Designing a minibinder against a DUF3168 domain-containing protein

The target is a DUF3168 domain-containing protein from Rheinheimera.

Target sequence: MSDAAPIEFTIRDYLLAQPEIQALVVDRITPVYPDEDAEFPYIIYQASKPKRQRDLDGEKSDIGDFVMTFKLVAENFVQLKLLVKEVTTALEDCTDANDHYAFINIDVEEVDQEGDPEQLWVSSDLVSEITFKYMS

Starting binder: DREREAREALEWLARAFKPTAKAVYEQFKGDPEKYRRRFNRVWDRFEELFDEILDSGDFSEEEKREARRAFEELREEALNQ

Co-folded model of the target and the binder:
């Protein structure tokens, strides 16, 4: 295993460790696209590249930021609302850490809700701004 | 059709509650205080959504009372596992 897996995998694994989320999505949190024939509900995500904050002298600190966008997809609005609440809470409560990263703050904003009667699914996008500390 | 959609949503919510409560129990059964806090949070979420659905439909007051009673029974069953 690499010593420095992409930081978004830490968030994905943290979400999958929450029993309230696992009960809904099982293991269906995947990058960019769902697995073929994925059952509802599922979560897909994309992450920006992490960027270190700079102090007033222009030197890089040990604090980084990145954006992680989640698309939550469900078969009905009740399922979607429940999933949105559970994922938002888990992200906002996250103070997880490993040998490489410690999460300081995650701000979550629900941006869009979509529905397609012909496709029989509904979705919401969650945009999370993640602040973390490099541990080494 | 609104009433049918609301009934289907309530039924889905009821079916989702027990597996969610069980998952919380299995993960936190070694820490009774944490288990109680996480279970109560799950319940509060399900109850909030349940009430929103009940208030959105054209249910009679008797139907609402019956649905709430049934939902409370699910809570009691999950706690008495």
């Amino acid at each position: 295993m690499s010593d420095a897996a992409p930081i978004e995998f830490t968030i994905r694994d943290y979400l999958l460790a929450q029993p309230e989320i696992q009960a809904l999505v099982v293991d269906r949190i995947t990058p960019v696209y769902p697995d073929e024939d994925a059952e509802f509900p599922y979560i897909i995500y994309q992450a920006s590249k992490p960027k270190r904050q700079r102090d007033l002298d222009g030197e890089k600190s040990d604090i980084g930021d990145f954006v992680m966008t989640f698309k939550l997809v469900a078969e009905n609005f009740v399922q979607l609302k429940l999933l949105v609440k559970e994922v938002t809470t888990a992200l906002e409560d996250c103070t997880d850490a490993n040998d490489h990263y410690a999460f300081i703050n995650i701000d979550v904003e629900e941006v869009d809700q979509e529905g397609d009667p012909e496709q029989l699914w509904v979705s919401s996008d969650l945009v999370s701004e993640i602040t973390f500390k490099y541990m080494s | 059709d609104r009433e049918r959609e609301a009934r289907e949503a309530l039924e889905w919510l009821a079916r989702a509650f027990k597996p969610t409560a069980k998952a919380v129990y299995e993960q936190f059964k070694g820490d009774p205080e944490k288990y109680r806090r996480r279970f109560n949070r799950v319940w509060d979420r399900f109850e909030e959504l349940f009430d929103e659905i009940l208030d959105s439909g054209d249910f009679s007051e008797e139907e609402k009372r019956e649905a709430r009673r049934a939902f409370e029974e699910l809570r009691e069953e999950a706690l008495n596992q």

All structures and outcomes here are predictions from modeling, not measurements.

Q: Binder W12 lies against target L24, V78, Q79 and L82, binder A23 against target P19, and binder V24 against target P19 and E20. How does W12->N/A23->M/V24->T fare?

A: It ranks far lower than the starting design, and the model finds no reliable placement for it. Losing tryptophan's broad hydrophobic surface is a plausible cause, though the mutations are not separated.

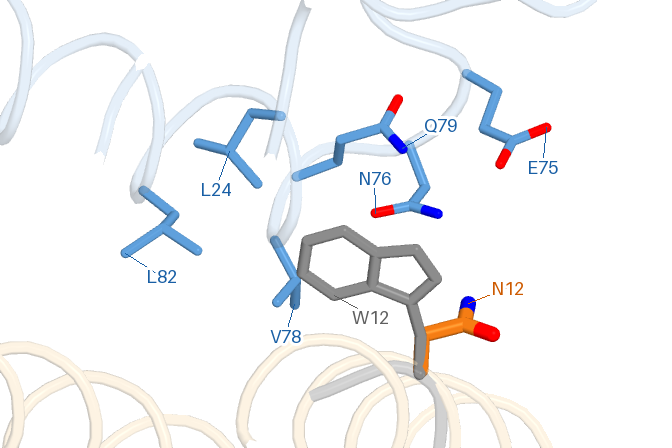
W12->N overlaid on the earlier pose near target L24, V78, Q79 and L82, with the old side chain gray, the new one orange and target residues blue. The close-ups each come from a single predicted structure, whose polar contacts are dashed; a bond that most other predictions lack is treated as absent in the text.

Q: Binder R38, on helix 2, hydrogen-bonds to target Q18 and forms a salt bridge with E20. What happens with A23->F/R38->S, which also changes the alanine beside target P19?

A: This candidate is far less likely to bind, by the model, and its pose is uncertain. Serine may fall short of arginine's partners, or phenylalanine may crowd the site.

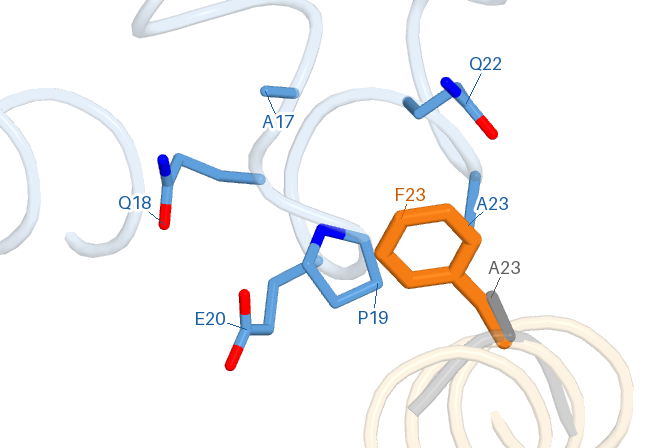
A23->F overlaid on the earlier pose near target P19, Q22 and A23.

Q: What about R38->V alone, replacing that same partner of target Q18 and E20?

A: It ranks far lower, with no dependable pose. Valine can form neither side-chain bond, which suggests these polar links anchor the binder.

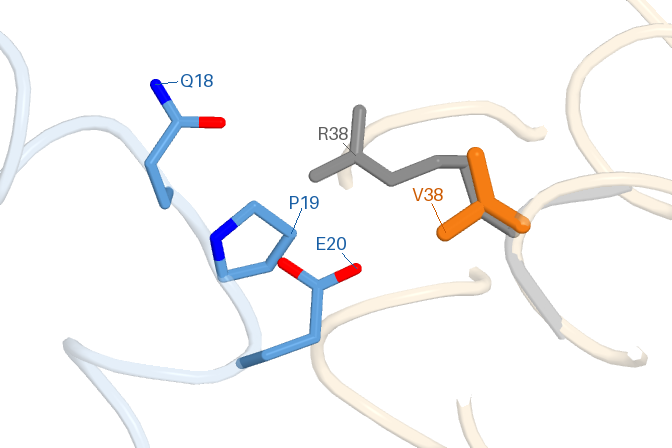
R38->V overlaid on the earlier pose near target Q18, P19 and E20.

Q: Binder E52 forms a salt bridge with target K81. What does E52->D do?

A: The ranking is about the same, and the starting design stays. Aspartate keeps the bridge, probably because the flexible lysine accommodates a shorter acid.

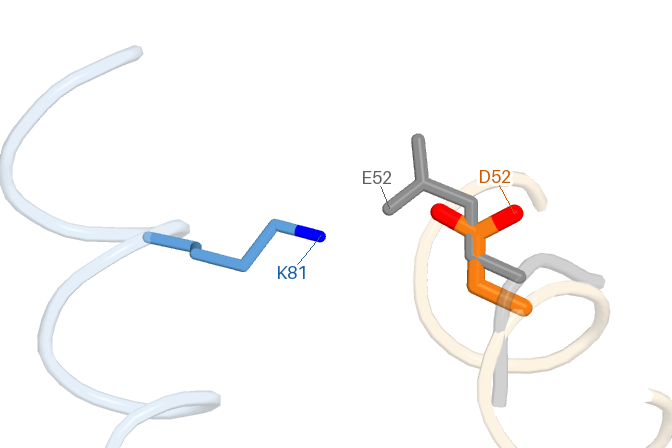
E52->D beside target K81.

Q: The binder's own P19, in helix 1, only grazes target A23. How does P19->L compare?

A: It ranks higher and becomes the running best. Leucine also just brushes target A23, and binder T20 loses its contact there, so contacts do not explain the gain. Removing proline may steady the helix.

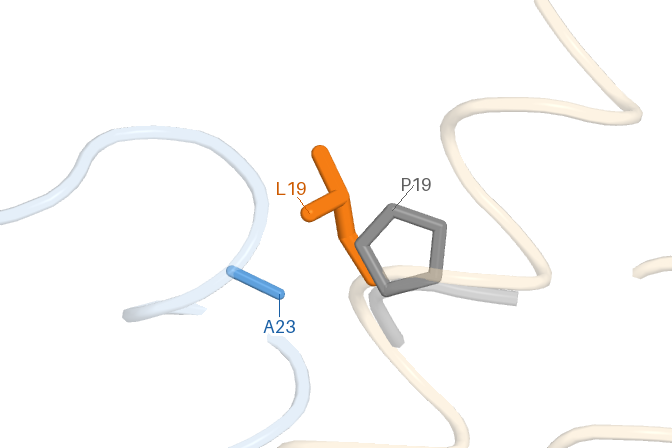
Binder P19->L beside target A23.

Q: Binder A23 touches target P19, and binder I53 rests on target V78. Where does A23->T/I53->P land?

A: Lower than the running best. Threonine keeps its contact, but proline hardly reaches V78 and may distort helix 2. Binder L13, L19 and R38 gain contacts, while binder V24 leaves target E20 and binder F28 leaves target P19.

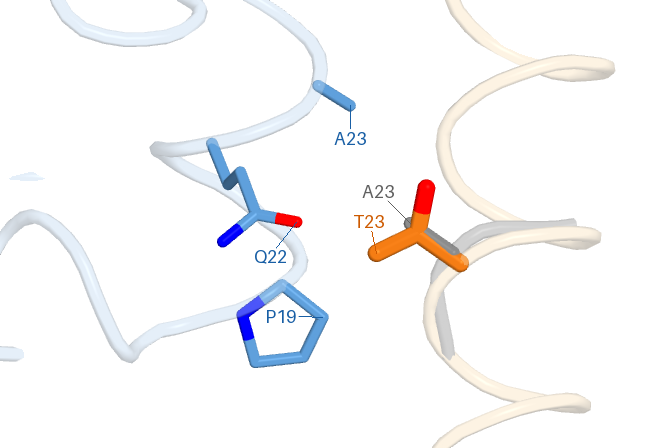
A23->T near target P19, Q22 and A23.

Q: Binder V24 meets target P19 and E20, and binder F46 sits against target L82. What follows from V24->R/F46->M?

A: Binding is far less likely, by the model, and no trustworthy pose emerges. A long, charged arginine may fit poorly against proline, or methionine may cover L82 less well than the ring.

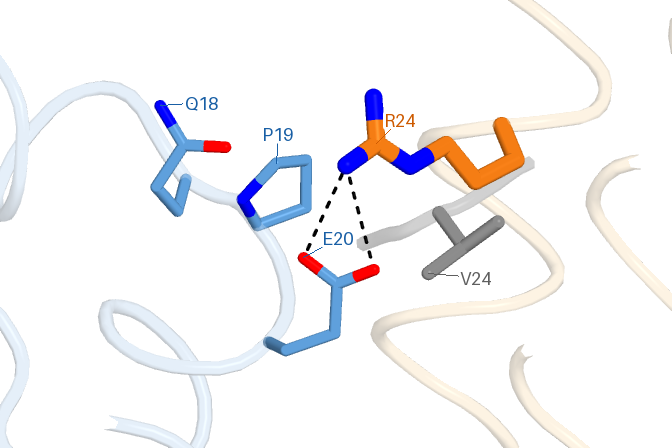
V24->R near target Q18, P19 and E20.

Q: Binder L13 skims target V78, binder A23 touches target P19, and binder R41 bridges to target E20 and D93 while touching T89. How does L13->A/A23->T/R41->Y do?

A: It ranks far lower and cannot be placed reliably. An earlier candidate with T23 kept a pose, so suspicion falls on trimming L13 or setting a bulky tyrosine among acids.

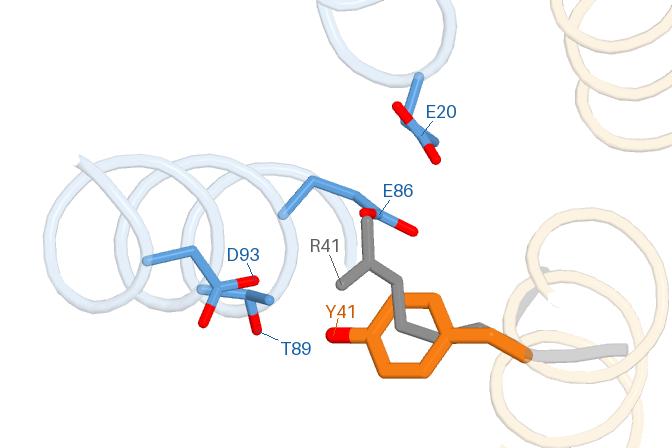
R41->Y overlaid on the earlier pose near target E20, E86, T89 and D93.

Q: Binder D1, in a loop, has no lasting target contact, and binder A23 touches only target P19. What comes of D1->S/A23->L?

A: The model finds it more likely to bind, making it the running best. Binder L23 spans target P19, Q22 and A23, and binder L19 settles against target A23, though binder V24 leaves E20. Since S1 remains clear of the target, leucine's wider coverage is the likelier reason, but it is not tested alone.

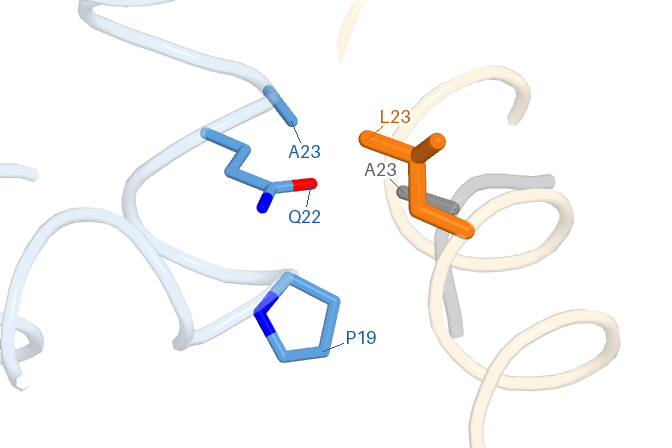
A23->L near target P19, Q22 and A23.

Q: Binder V24 and F28 both lean on target P19. What is the effect of V24->A/F28->M?

A: The ranking hardly moves, and the running best stays. Alanine still touches P19 while methionine does not, so the ring seems dispensable. Binder R38 gains contact with P19, and binder R45 takes over R41's bridge to target E20 while losing its hydrogen bond to T89.

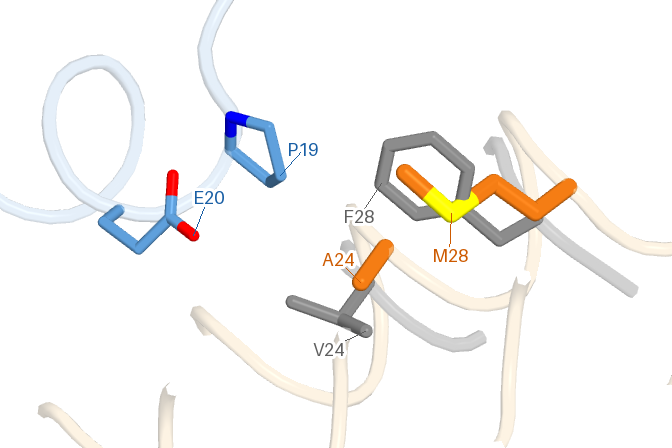
V24->A/F28->M near target P19 and E20.

Q: With binder V24 and F28 on target P19 and binder I53 on target V78, how does V24->I/F28->L/I53->V compare?

A: It ranks higher and is carried forward as the running best. I24 and V53 keep those contacts, while L28 loses its own. Binder L49 replaces W12 against target V78, and both the R41 bridge to target E20 and the R45 hydrogen bond to target T89 disappear. The hydrophobic surfaces may fit better, but the contacts offer no clear explanation.

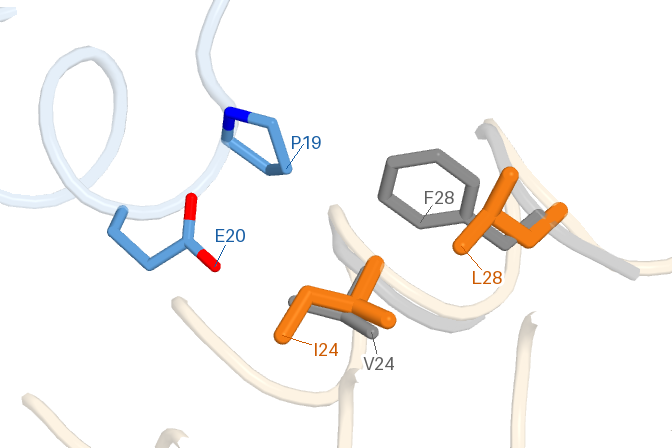
V24->I/F28->L near target P19 and E20.

Q: Binder L49 lies across target V78, K81 and L82. What does L49->V bring?

A: It is about as likely to bind, by the model, and is not kept. Valine trades V78 for K85, and binder E52 adds contact with K81, perhaps compensating.

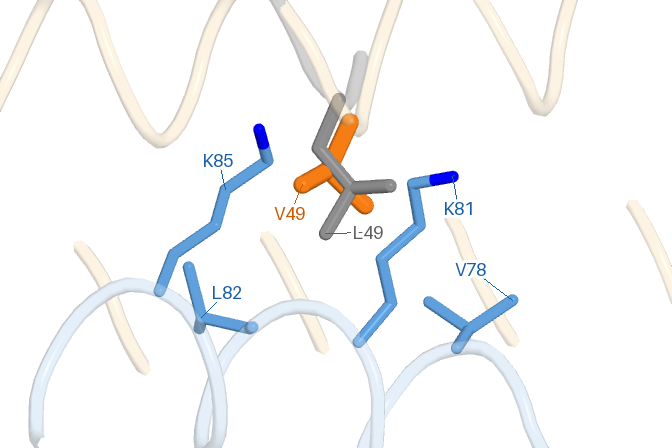
L49->V near target V78, K81, L82 and K85.

Q: Binder R41 now bridges only to target D93. What happens with R41->N?

A: It ranks roughly level, so arginine stays. Asparagine makes no persistent contact, suggesting that the D93 bridge adds little in this design.

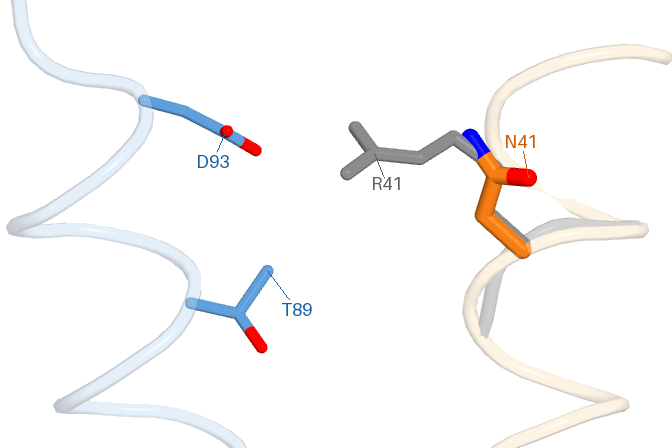
R41->N near target T89 and D93.

Q: Binder A9 touches target V78, binder Q27 hydrogen-bonds to the target's A17 backbone and touches P19, and binder E48 bridges to target K85. How does A9->F/Q27->N/E48->Q fare?

A: It ranks lower. F9 reaches target N76 as well as V78, and binder R45 regains its bond to T89. However, the shorter N27 loses the backbone bond and the neutral Q48 loses the bridge, and either loss could outweigh those gains.

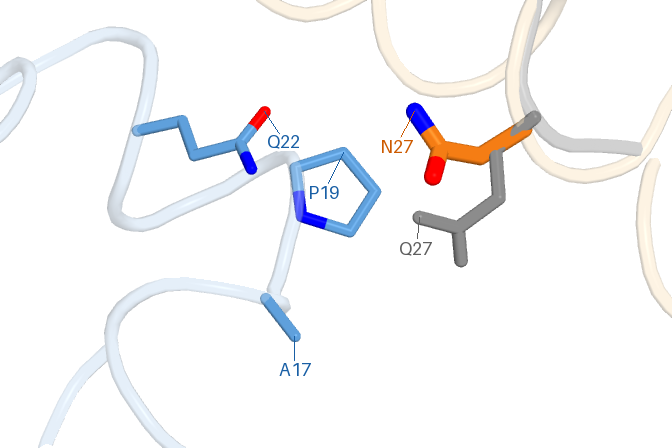
Q27->N near target A17, P19 and Q22.

Q: Binder R45 lies along target K85, E86 and T89, forming a salt bridge with E86. What about R45->K?

A: By the model, it is less likely to bind. Lysine keeps the same contacts, while binder L49 shifts from target V78 to K85. The contacts leave the drop unexplained, though arginine's broad, flat tip may suit this surface better.

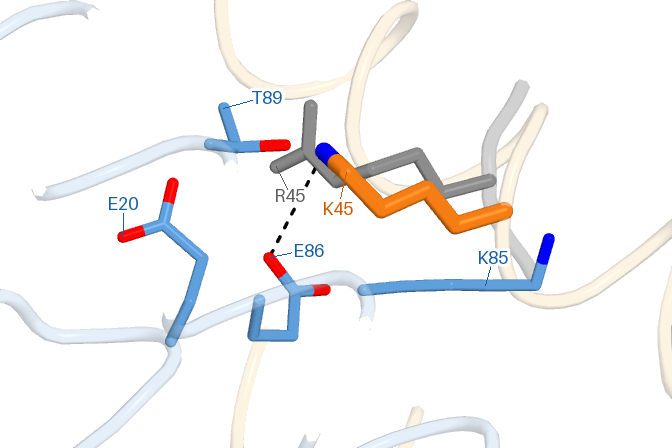
R45->K near target E20, K85, E86 and T89.

Q: Binder A16 lightly touches target L24 and L82, while binder R38 bonds to target Q18 and E20. Where does A16->K/R38->F fall?

A: It ranks far lower. K16 hydrogen-bonds to the target's A23 backbone and touches L24, but F38 merely rests against E20, which binder V42 no longer contacts. Losing arginine's polar bonds would fit the serine and valine results, though K16 may contribute.

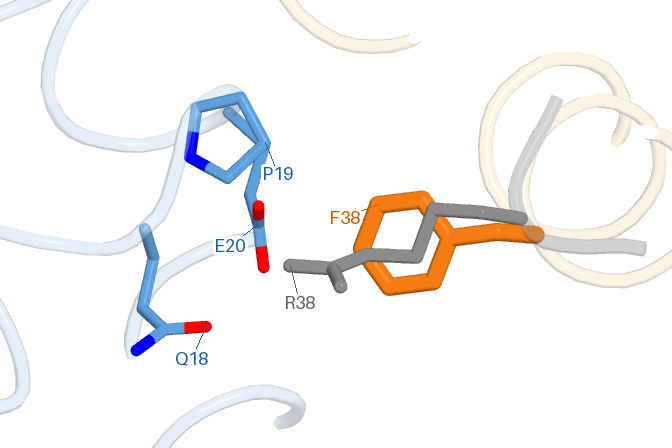
R38->F near target Q18, P19 and E20.

Q: What does L49->I do to the binder leucine covering target V78, K81 and L82?

A: The ranking is essentially unchanged, and leucine stays. Like valine, isoleucine swaps V78 for K85, which binder E48 also leans against. This position seems to accept several aliphatic shapes.

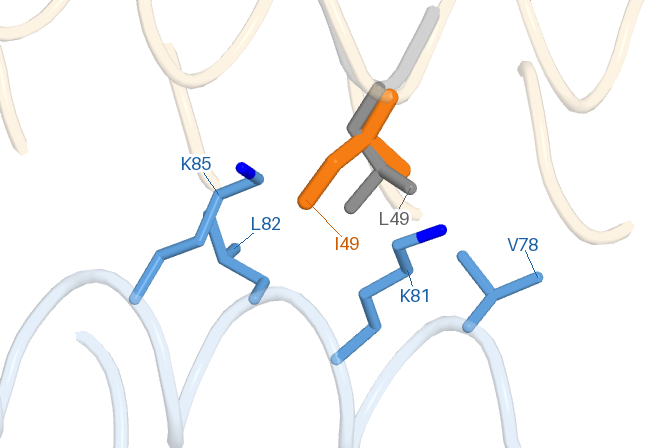
L49->I near target V78, K81, L82 and K85.

The overall best carries D1->S/P19->L/A23->L/V24->I/F28->L/I53->V. It ranks far higher than the start, and its interface is confidently predicted.

Final binder: SREREAREALEWLARAFKLTAKLIYEQLKGDPEKYRRRFNRVWDRFEELFDEVLDSGDFSEEEKREARRAFEELREEALNQ

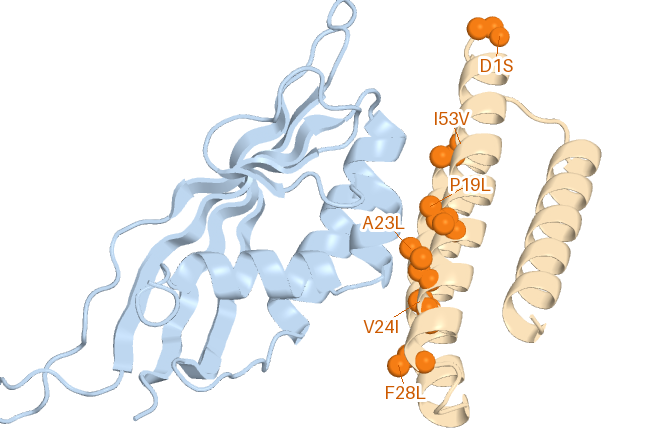
The final complex, with the target pale blue, the binder pale orange and side chains changed from the start as orange spheres.

The predictions favor hydrophobic cover on two target patches. Binder L19, L23 and I24 cover the patch around target P19 and A23. Binder W12, L13, F46, L49 and V53 cover target L24, V78 and L82, with valine or isoleucine tolerated at 49.

Among polar positions, the predictions most clearly favor arginine at binder 38, facing target Q18 and E20, and prefer arginine to lysine at 45, facing target E86. Glutamine at 27 for the target's A17 backbone and glutamate at 48 for target K85 look worth keeping, though they were only changed together. Either acid serves at binder 52, and the bridge from 41 to target D93 appears optional.

The modeled results argue against replacing R38 or placing proline in the contacting helices. Less certainly, since these came in combinations, they also discourage a small polar residue at binder 12, arginine at 24 and tyrosine at 41.